Student: The target is an EVE domain-containing protein from Halobacteria.

Target sequence: MTQDLFRITVDEPNYGQLLASPPTDTLFDKANFSTQQGARLWAQKSNEKGQKLYDTMKPGDGLLFYKVKRGIADDEQLYVGVGRVGEKHRLTEAQAETFFRTSVATLAYTVTDFQPIRKPVKEIETILGYSSYPQSSHRVVDNRYNTIDEVLQKLSQ

Starting binder: ERVPESADADELVRRYGADRADPRRGFAYLVHRPRDPSEPPYAYFISFRDGEPVAVVRRRLRR

Predicted complex (target, then binder):
């Protein structure tokens, strides 16, 4: 099965709480669970664009998380994480409000193998052959890379 | 709704997850608000695959 690669926007508060924070001891982490190493949670908004993107996502697909902050130079924008799509789950609006502080972020998925990175956006754009970072989350066209593992390996250099 | 302070994870999943989980959604969701106001409250999201819990994620709630 061919895996897809996505570039995913993140916001600062949710990134810190749901992606960047390492898994910690919880009521459940020492119990009878088989746990995914580095499991985190993210979501897309339930608008038309977010729904199309979400419907395309499959378990195992690659994720590149990038943070864009208004009012700073393009060369100060960063890719902040890599990971894989885990399980896809639709939240209720109340659950989305609780986890993402917005009721429209209902198109959720776990993120496995999450690794924080701090790479200028131009480095990733050079690897993938883009001239700029995307304005919104999107699927990377297949001819931009050979395998997801190859892209991730280049990031570790 | 009362959550035991030292509840077994299996008991919590059984009480709130398996009984309240939507099998078609494959996850459980619960909120734990300790009686002691100095202890922070959390929301928990438990992902299932084929009926088995495979991930737990939490978020600290506002008071």
């Amino acid at each position: 099965m061919t895996q897809d690669l996505f570039r995913i926007t993140v916001d600062e508060p949710n990134y810190g709480q749901l992606l960047a924070s390492p898994p910690t001891d919880t009521l459940f982490d020492k119990a009878n669970f088989s746990t995914q190493q580095g499991a985190r949670l993210w979501a897309q908004k339930s608008n038309e664009k977010g729904q199309k993107l979400y419907d395309t996502m499959k378990p195992g697909d690659g994720l590149l998380f990038y943070k864009v902050k208004r009012g700073i130079a393009d060369d100060e924008q960063l890719y902040v994480g890599v990971g894989r799509v885990g399980e896809k789950h639709r939240l209720t609006e109340a659950q989305a409000e609780t986890f993402f502080r917005t009721s429209v972020a209902t198109l959720a998925y776990t993120v496995t193998d999450f690794q924080p990175i701090r790479k200028p956006v131009k480095e990733i754009e050079t690897i993938l052959g883009y001239s700029s970072y995307p304005q919104s989350s999107h699927r990377v066209v297949d001819n931009r890379y050979n395998t997801i593992d190859e892209v991730l390996q280049k990031l570790s250099q | 709704e009362r959550v035991p302070e030292s509840a077994d994870a299996d008991e919590l999943v059984r009480r709130y997850g398996a009984d309240r989980a939507d099998p078609r959604r494959g996850f459980a969701y619960l909120v734990h608000r300790p009686r002691d106001p100095s202890e922070p409250p959390y929301a928990y999201f438990i992902s299932f695959r084929d009926g088995e819990p495979v991930a737990v994620v939490r978020r600290r709630l506002r008071r």

Tutor: All structures and binding effects here are computed rather than measured.

Student: The first variant is F48N+R58I. Binder Phe48 grazes the target's Glu87 and His89, and Arg58 rests on target Thr26. What happens?

Tutor: Predicted binding is sharply reduced, and no reliable pose emerges. Both swaps lie in strands, so they may disturb the binder's sheet, but the sparse original contacts don't explain so large a loss.

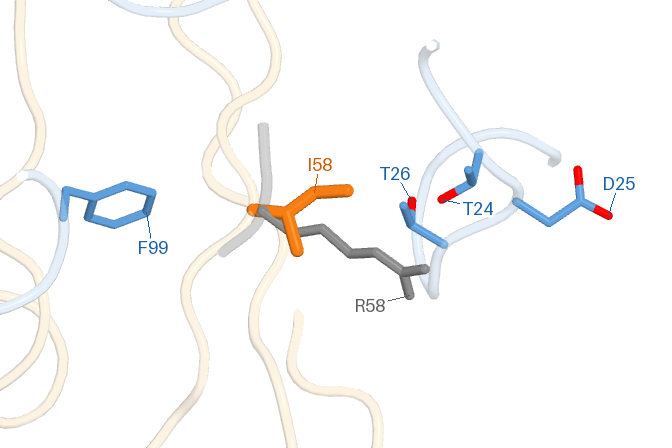
R58I laid onto the parent's pose near target Thr24, Asp25 and Thr26, with the old side chain gray, the new orange and target residues blue. Only one of the repeated predictions is pictured each time, with dashes for its possible hydrogen bonds; only those that persist from model to model count as bonds in the text.

Student: What about Y44F+F45V+R59K? On the target, our Tyr44 touches Thr26, Leu27 and Phe28, and our Phe45 meets Leu41, His89, Leu91 and Phe99. Our Arg59 hydrogen-bonds to Asn14 and the Phe99 backbone while lying against Gln17, Leu18 and Arg101.

Tutor: It underperforms badly in silico and cannot be placed with confidence. Valine may underfill a largely hydrophobic patch, and lysine lacks arginine's broad hydrogen-bonding head. Either could be responsible.

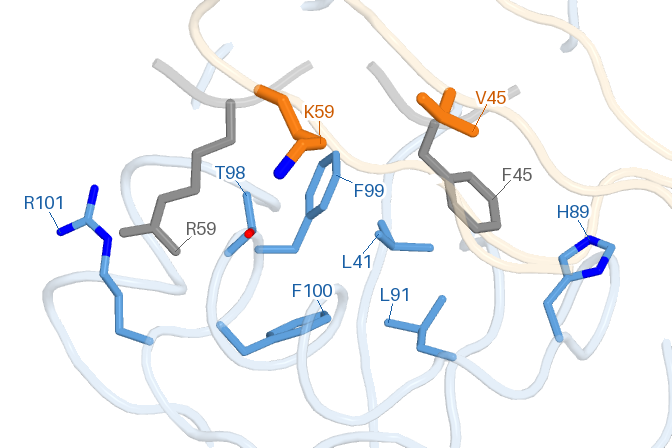
R59K and F45V laid onto the parent's pose, near target Leu41, His89, Leu91, Phe99 and Arg101.

Student: Next is A7L+Y29F+R62P. The binder's loop residue Ala7 has no stable partner. Its Tyr29 sits against target Gln95, Thr98 and Phe99, hydrogen-bonding to Thr98, and its Arg62 lies against target Arg101.

Tutor: Predicted binding is improved, so this becomes the parent, the design that further swaps build on. Leu7 reaches target Phe28 and Phe33, Phe29 keeps the ring's contacts without the hydrogen bond, and Pro62 still touches Arg101. Added hydrophobic packing and relief from charge repulsion may both help.

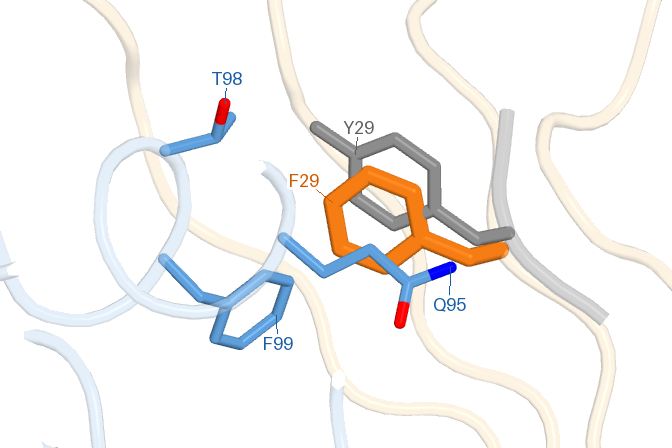
Y29F beside target Gln95, Thr98 and Phe99.

Student: And V3A+F27S? In the binder, loop residue Val3 touches target Leu27 and Phe28, while Phe27, on the first strand, covers target His89, Arg90, Leu91 and Gln95.

Tutor: This outperforms the parent in silico and replaces it. Ala3 has no lasting contact and Ser27 only brushes His89, but binder Ala55 gains target Gln36, and binder Val56 gains Thr24 and Asp25. Removing bulk perhaps lets the third strand settle closer.

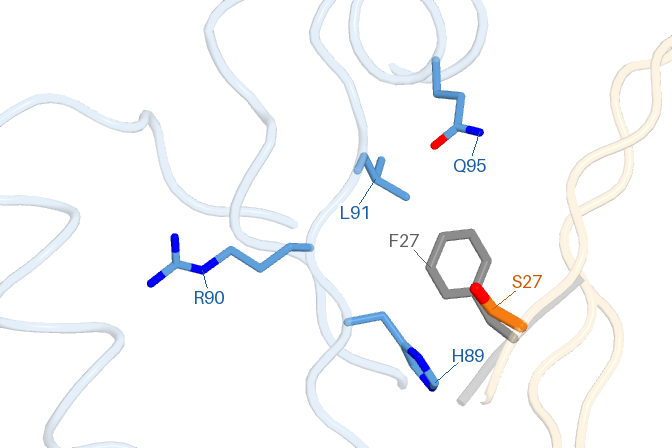
F27S beside target His89, Arg90, Leu91 and Gln95.

Student: How does S6Q+V54A+R59V fare? Ser6 skims target Leu27, Val54 touches target Thr35 and pairs backbones with Gln36, and Arg59 still bonds to target Asn14 and Phe99.

Tutor: Predicted binding is greatly reduced. Gln6 and Ala54 make no steady contact, and Val59 keeps some packing but no hydrogen bonds. Binder Ser47 and Arg49 also lose their bonds to target His89 and Glu87, so lost polar anchoring is a likely cause.

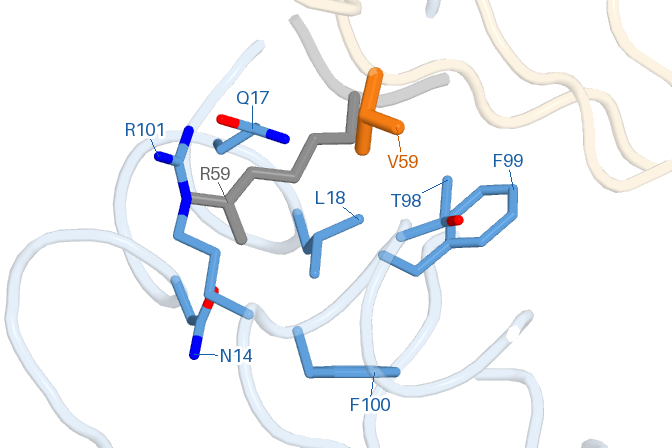
R59V among target Asn14, Gln17, Leu18, Phe99 and Arg101.

Student: Take A9T+Y44I. Ala9, in the first helix, now rests on target Phe33, and Tyr44 just reaches target Phe99.

Tutor: That variant underperforms in silico. Thr9 touches target Phe28 as well as Phe33, and Ile44 stays marginal, but binder Leu7 and Leu12 come off Phe28. The branched threonine may displace better hydrophobic partners.

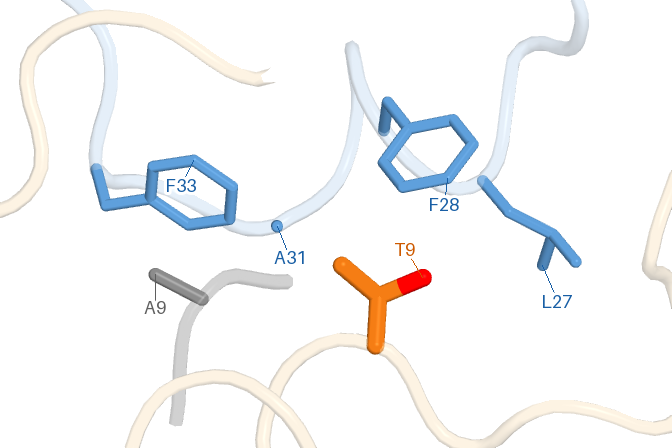
A9T near target Phe28 and Phe33, with the parent laid onto the new pose.

Student: What of A9I+V57S? Ala9 again starts on target Phe33, while Val57, on the third strand, nestles against target Arg40, Leu41 and Phe99.

Tutor: Here predicted binding is steeply reduced. Ile9 finds no stable partner, Ser57 only skims the valine's site, and binder Val56 leaves target Thr24 and Asp25. Serine is probably too small and polar there, though Ile9 may share the blame.

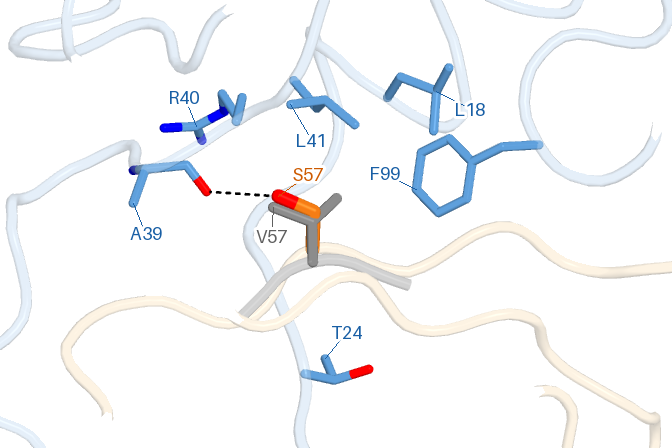
V57S beside target Ala39, Arg40, Leu41 and Phe99.

Student: In R2W+P23L, neither Arg2, in a loop, nor Pro23, in the second helix, consistently touches the target. What follows?

Tutor: Predicted binding is improved, and both swaps carry forward. The new side chains make no steady contact either, but the pose shifts and binder Asp22 gains a hydrogen bond to target Gln95, while some packing elsewhere is lost. The effect seems indirect, and the contacts don't settle its cause.

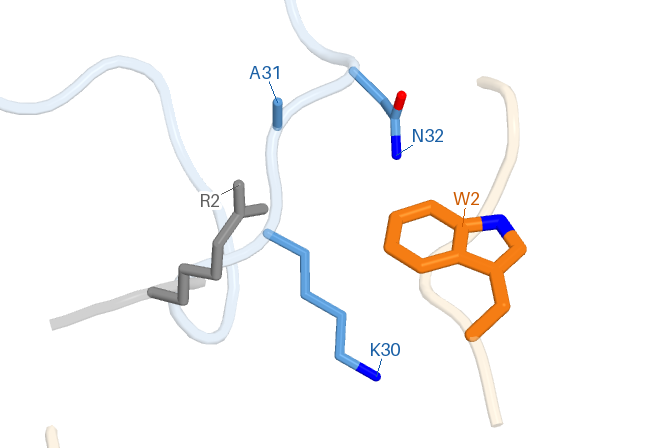
R2W near target Lys30, Ala31 and Asn32, with the parent laid onto the new pose.

Student: Now A55L+V57F. Ala55 lightly touches target Thr35, Ala39 and Thr110, and Val57 remains on target Arg40, Leu41 and Phe99.

Tutor: In silico it underperforms by a wide margin. Leu55 meets Ala39, and Phe57 trades Phe99 for target Pro23. Farther off, binder Arg49 loses its salt bridge to target Glu87. The extra bulk may lever the sheet out of position.

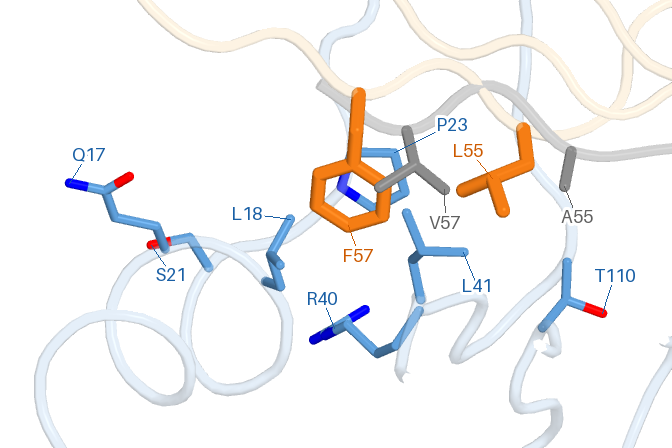
V57F and A55L near target Pro23, Arg40, Leu41 and Thr110.

Student: What does D22N+A43G+I46V do? Asp22 bonds to target Gln95. On the second strand, Ala43 sits against target Phe99 and Ile46 grazes target Leu27.

Tutor: It leaves predicted binding much reduced. Asn22 loses the hydrogen bond, Gly43 hardly reaches Phe99, and Val46 has no steady contact. Binder Val57 leaves Phe99 too. Glycine may both uncover that ring and loosen the strand, but its share can't be separated out.

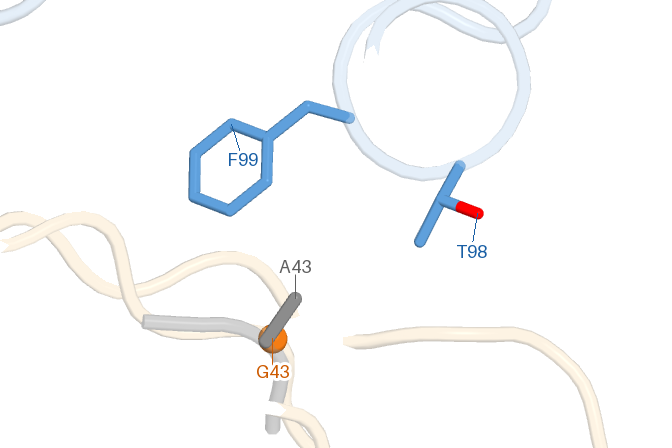
A43G beside target Thr98 and Phe99.

Student: And V57H+R59K? Val57 occupies the target's Arg40, Leu41 and Phe99 patch, while Arg59 bonds to target Asn14, Gln17 and the Phe99 backbone.

Tutor: The pair underperforms heavily in silico. His57 picks up target Ala39 but loses Phe99. Lys59 bonds to the backbone of target Thr98 and Phe99 while giving up Asn14, Gln17 and Leu18, which suggests that positive charge alone doesn't replace arginine.

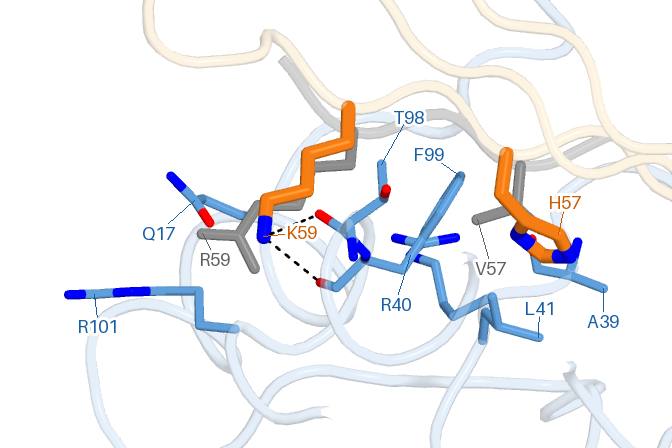
R59K and V57H near target Gln17, Arg40, Leu41, Thr98 and Phe99.

Student: Consider A3I+F29E. Ala3 brushes target Asn32, and Phe29 lies across target Gln95, Thr98 and Phe99.

Tutor: Predicted binding is severely reduced, with no dependable pose. Both tyrosine and phenylalanine fit against that target helix, so burying a carboxylate in place of a ring is a plausible cause, although Ile3 may contribute.

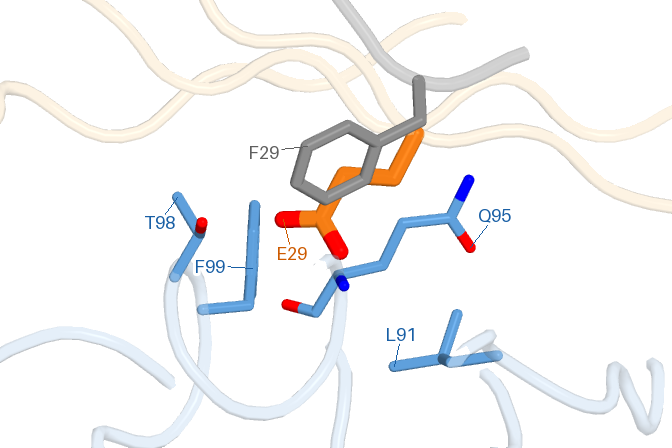
F29E laid onto the parent's pose, near target Leu91, Gln95, Thr98 and Phe99.

Student: How about S47Y+V56H? Ser47 hydrogen-bonds to target His89, and Val56 currently rests on target Thr35.

Tutor: It strongly underperforms in silico. Tyr47 exchanges the His89 bond for contact with target Glu87. His56 spreads over target Thr24, Asp25, Leu27, Phe28 and Gly38, and bonds to the target's backbone. Those gains may not repay losing the serine's bond or burying a polar ring.

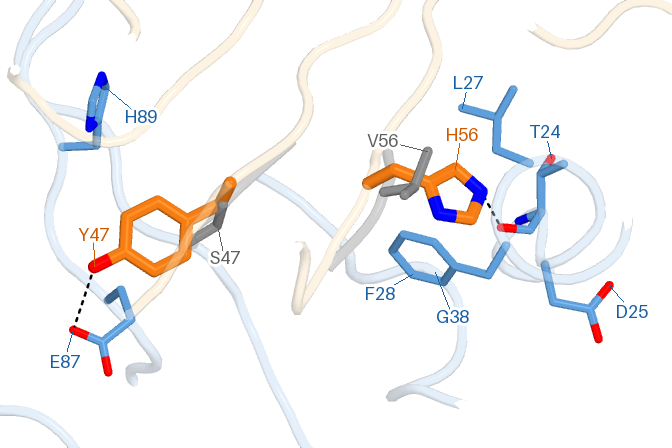
V56H and S47Y near target Thr24, Asp25, Phe28, Glu87 and His89.

Student: Then Y42N+R49Y, both on the second strand. Tyr42 has no regular target contact, and Arg49 forms the salt bridge with target Glu87.

Tutor: Predicted binding is drastically reduced, and the binder's placement becomes uncertain. Tyrosine cannot supply the charge that suits Glu87, and Asn42 might also weaken the strand.

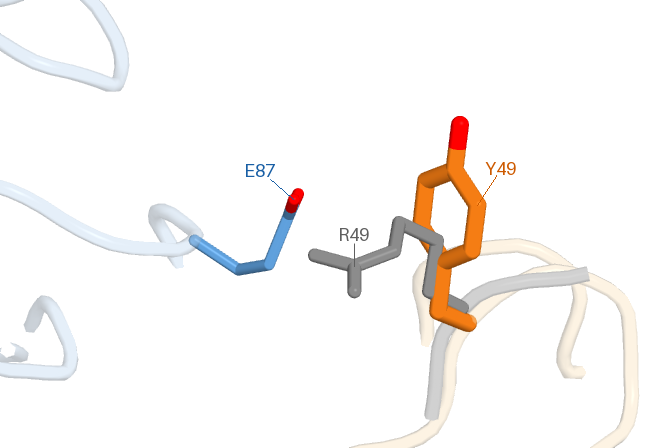
R49Y beside target Glu87.

Student: What comes of A3I+R25A+R60N? Ala3 skims target Asn32, Arg25 skims target His89, and the backbone of Arg60 bonds to target Gln17.

Tutor: Predicted binding is reduced. Ile3 grazes target Leu27, Ala25 stays marginal, and Asn60 loses the Gln17 bond. Because that bond comes from the main chain, its loss hints at a small shift of the strand's end.

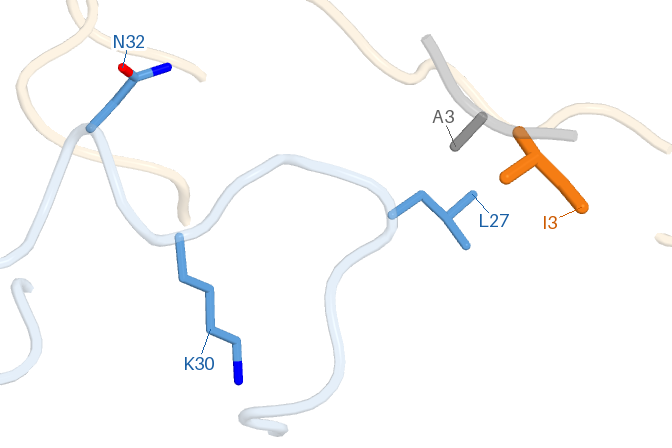
A3I near target Leu27, Lys30 and Asn32.

Student: And E1L+L30F? Glu1, at the binder's tip, just reaches target Lys30, while Leu30, on the first strand, touches target Phe28.

Tutor: This one outperforms in silico and becomes the parent. Leu1 merely brushes target Leu27, and Phe30 has no stable target contact. Binder Ala3 gains target Phe28 and binder Pro62 gains Arg101, though binder Arg59 loses its Gln17 bond. Subtle repacking is possible, but the contacts give no clear explanation.

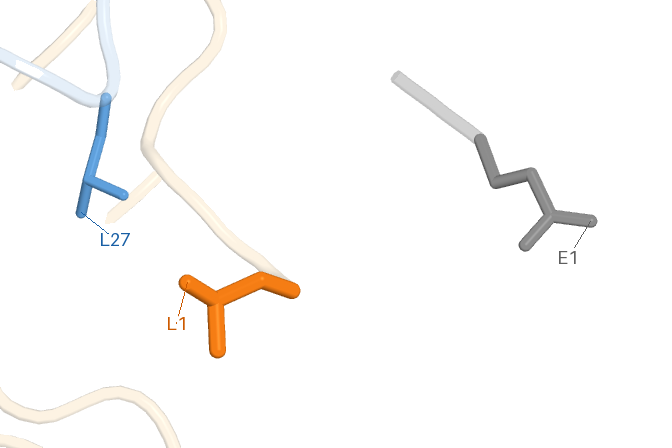
E1L near target Leu27, with the parent laid onto the new pose.

Student: What about D22F+V56F? Asp22 bonds to target Gln95, and Val56 now sits among target Thr24, Asp25, Phe28 and Phe33.

Tutor: Predicted binding is greatly reduced. Phe22 lies on target Leu91 and Gln95 without the hydrogen bond, and Phe56 keeps only Thr24 and Phe28. The lost bond, a poor fit for the larger ring at 56, or both could be at fault.

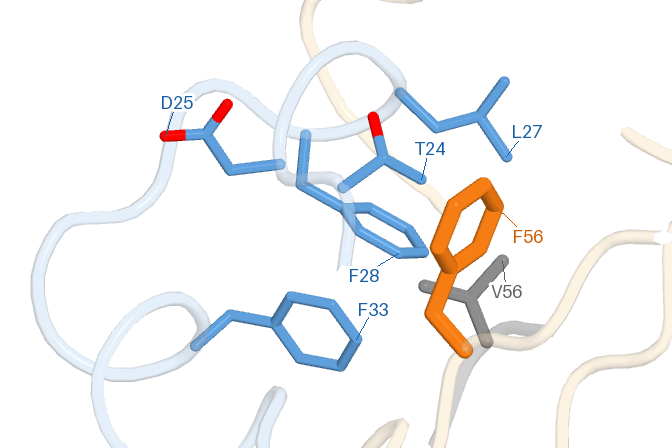
V56F among target Thr24, Asp25, Phe28 and Phe33.

Student: How does F45Y+V56I+R59T do? Phe45 contacts target Leu41, His89, Leu91 and Phe99, Val56 sits as before, and Arg59 bonds to target Asn14 and Phe99.

Tutor: It underperforms badly in silico. Tyr45 keeps the same neighbours, but Ile56 retains only target Phe28. Thr59 bonds to target Gln17 and touches Phe99, yet loses the arginine's bonds. Thinner contact along the third strand probably matters, and burying the tyrosine hydroxyl might too.

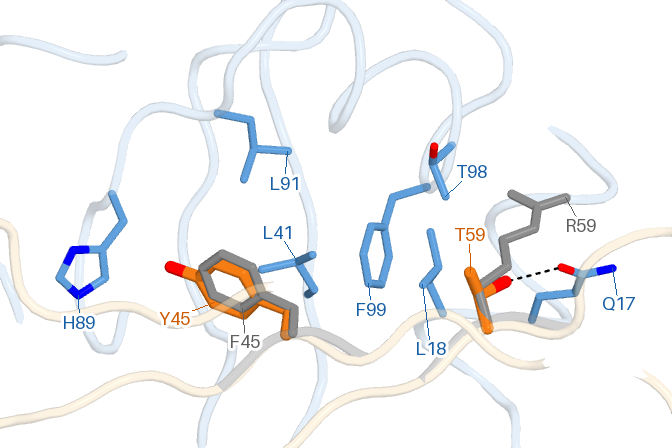
R59T and F45Y near target Gln17, Leu41, His89, Leu91 and Phe99.

Student: And F48H+V57Y+R59L? Phe48 grazes target His89, Val57 rests on target Arg40 and Leu41, and Arg59 holds those same bonds.

Tutor: Predicted binding is sharply reduced, and no trustworthy pose results. Leucine's side chain cannot hydrogen-bond, and tyrosine may crowd the valine's site, in keeping with earlier swaps at these positions.

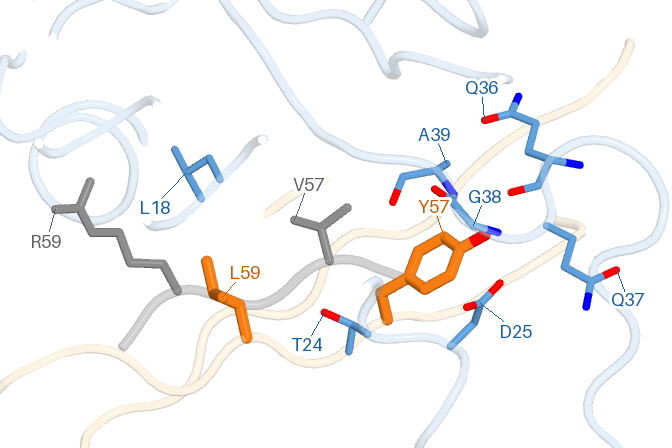
R59L and V57Y laid onto the parent's pose, near target Leu18, Thr24, Gln36 and Ala39.

Student: Which design comes out best overall?

Tutor: The one carrying A7L+Y29F+R62P, V3A+F27S, R2W+P23L and E1L+L30F. It far outperforms the starting binder in silico, and its interface is confidently predicted.

Final binder: LWAPESLDADELVRRYGADRADLRRGSAFFVHRPRDPSEPPYAYFISFRDGEPVAVVRRRLPR

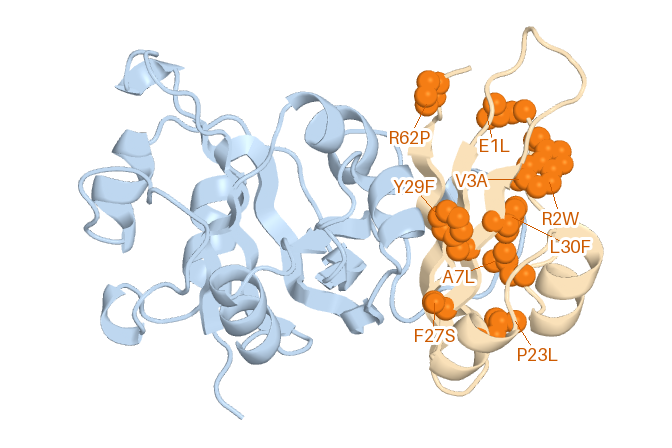
The final complex, with the target pale blue, the binder pale orange and side chains that differ from the start as orange spheres.

Student: So what does this target want from a binder?

Tutor: The swaps all come in groups, so preferences at single positions are inferences. The predictions favor a sheet with a hydrophobic centre: binder Phe45 against target Leu41, His89, Leu91 and Phe99, with an aromatic ring at 29 and alanine at 43 also covering Phe99. They favor compact valines at 56, by target Phe28 and Phe33, and at 57, by target Arg40 and Leu41. Binder Leu7 adds packing on Phe28 and Phe33.

Around that centre they favor specific polar partners: binder Arg59 for target Asn14 and the Phe99 backbone, binder Ser47 for His89, binder Arg49 for Glu87, and binder Asp22 for Gln95. Small residues at binder positions 3 and 27 appear suitable, as does an uncharged one at 62 beside target Arg101.

The predictions disfavor variants that replace Arg59, even with lysine, put a charge at 29, shrink 43 or 45, or bring bulky or polar side chains to 56 and 57. Extra contacts are no guarantee of better predicted binding, especially when they cost an existing hydrogen bond or salt bridge.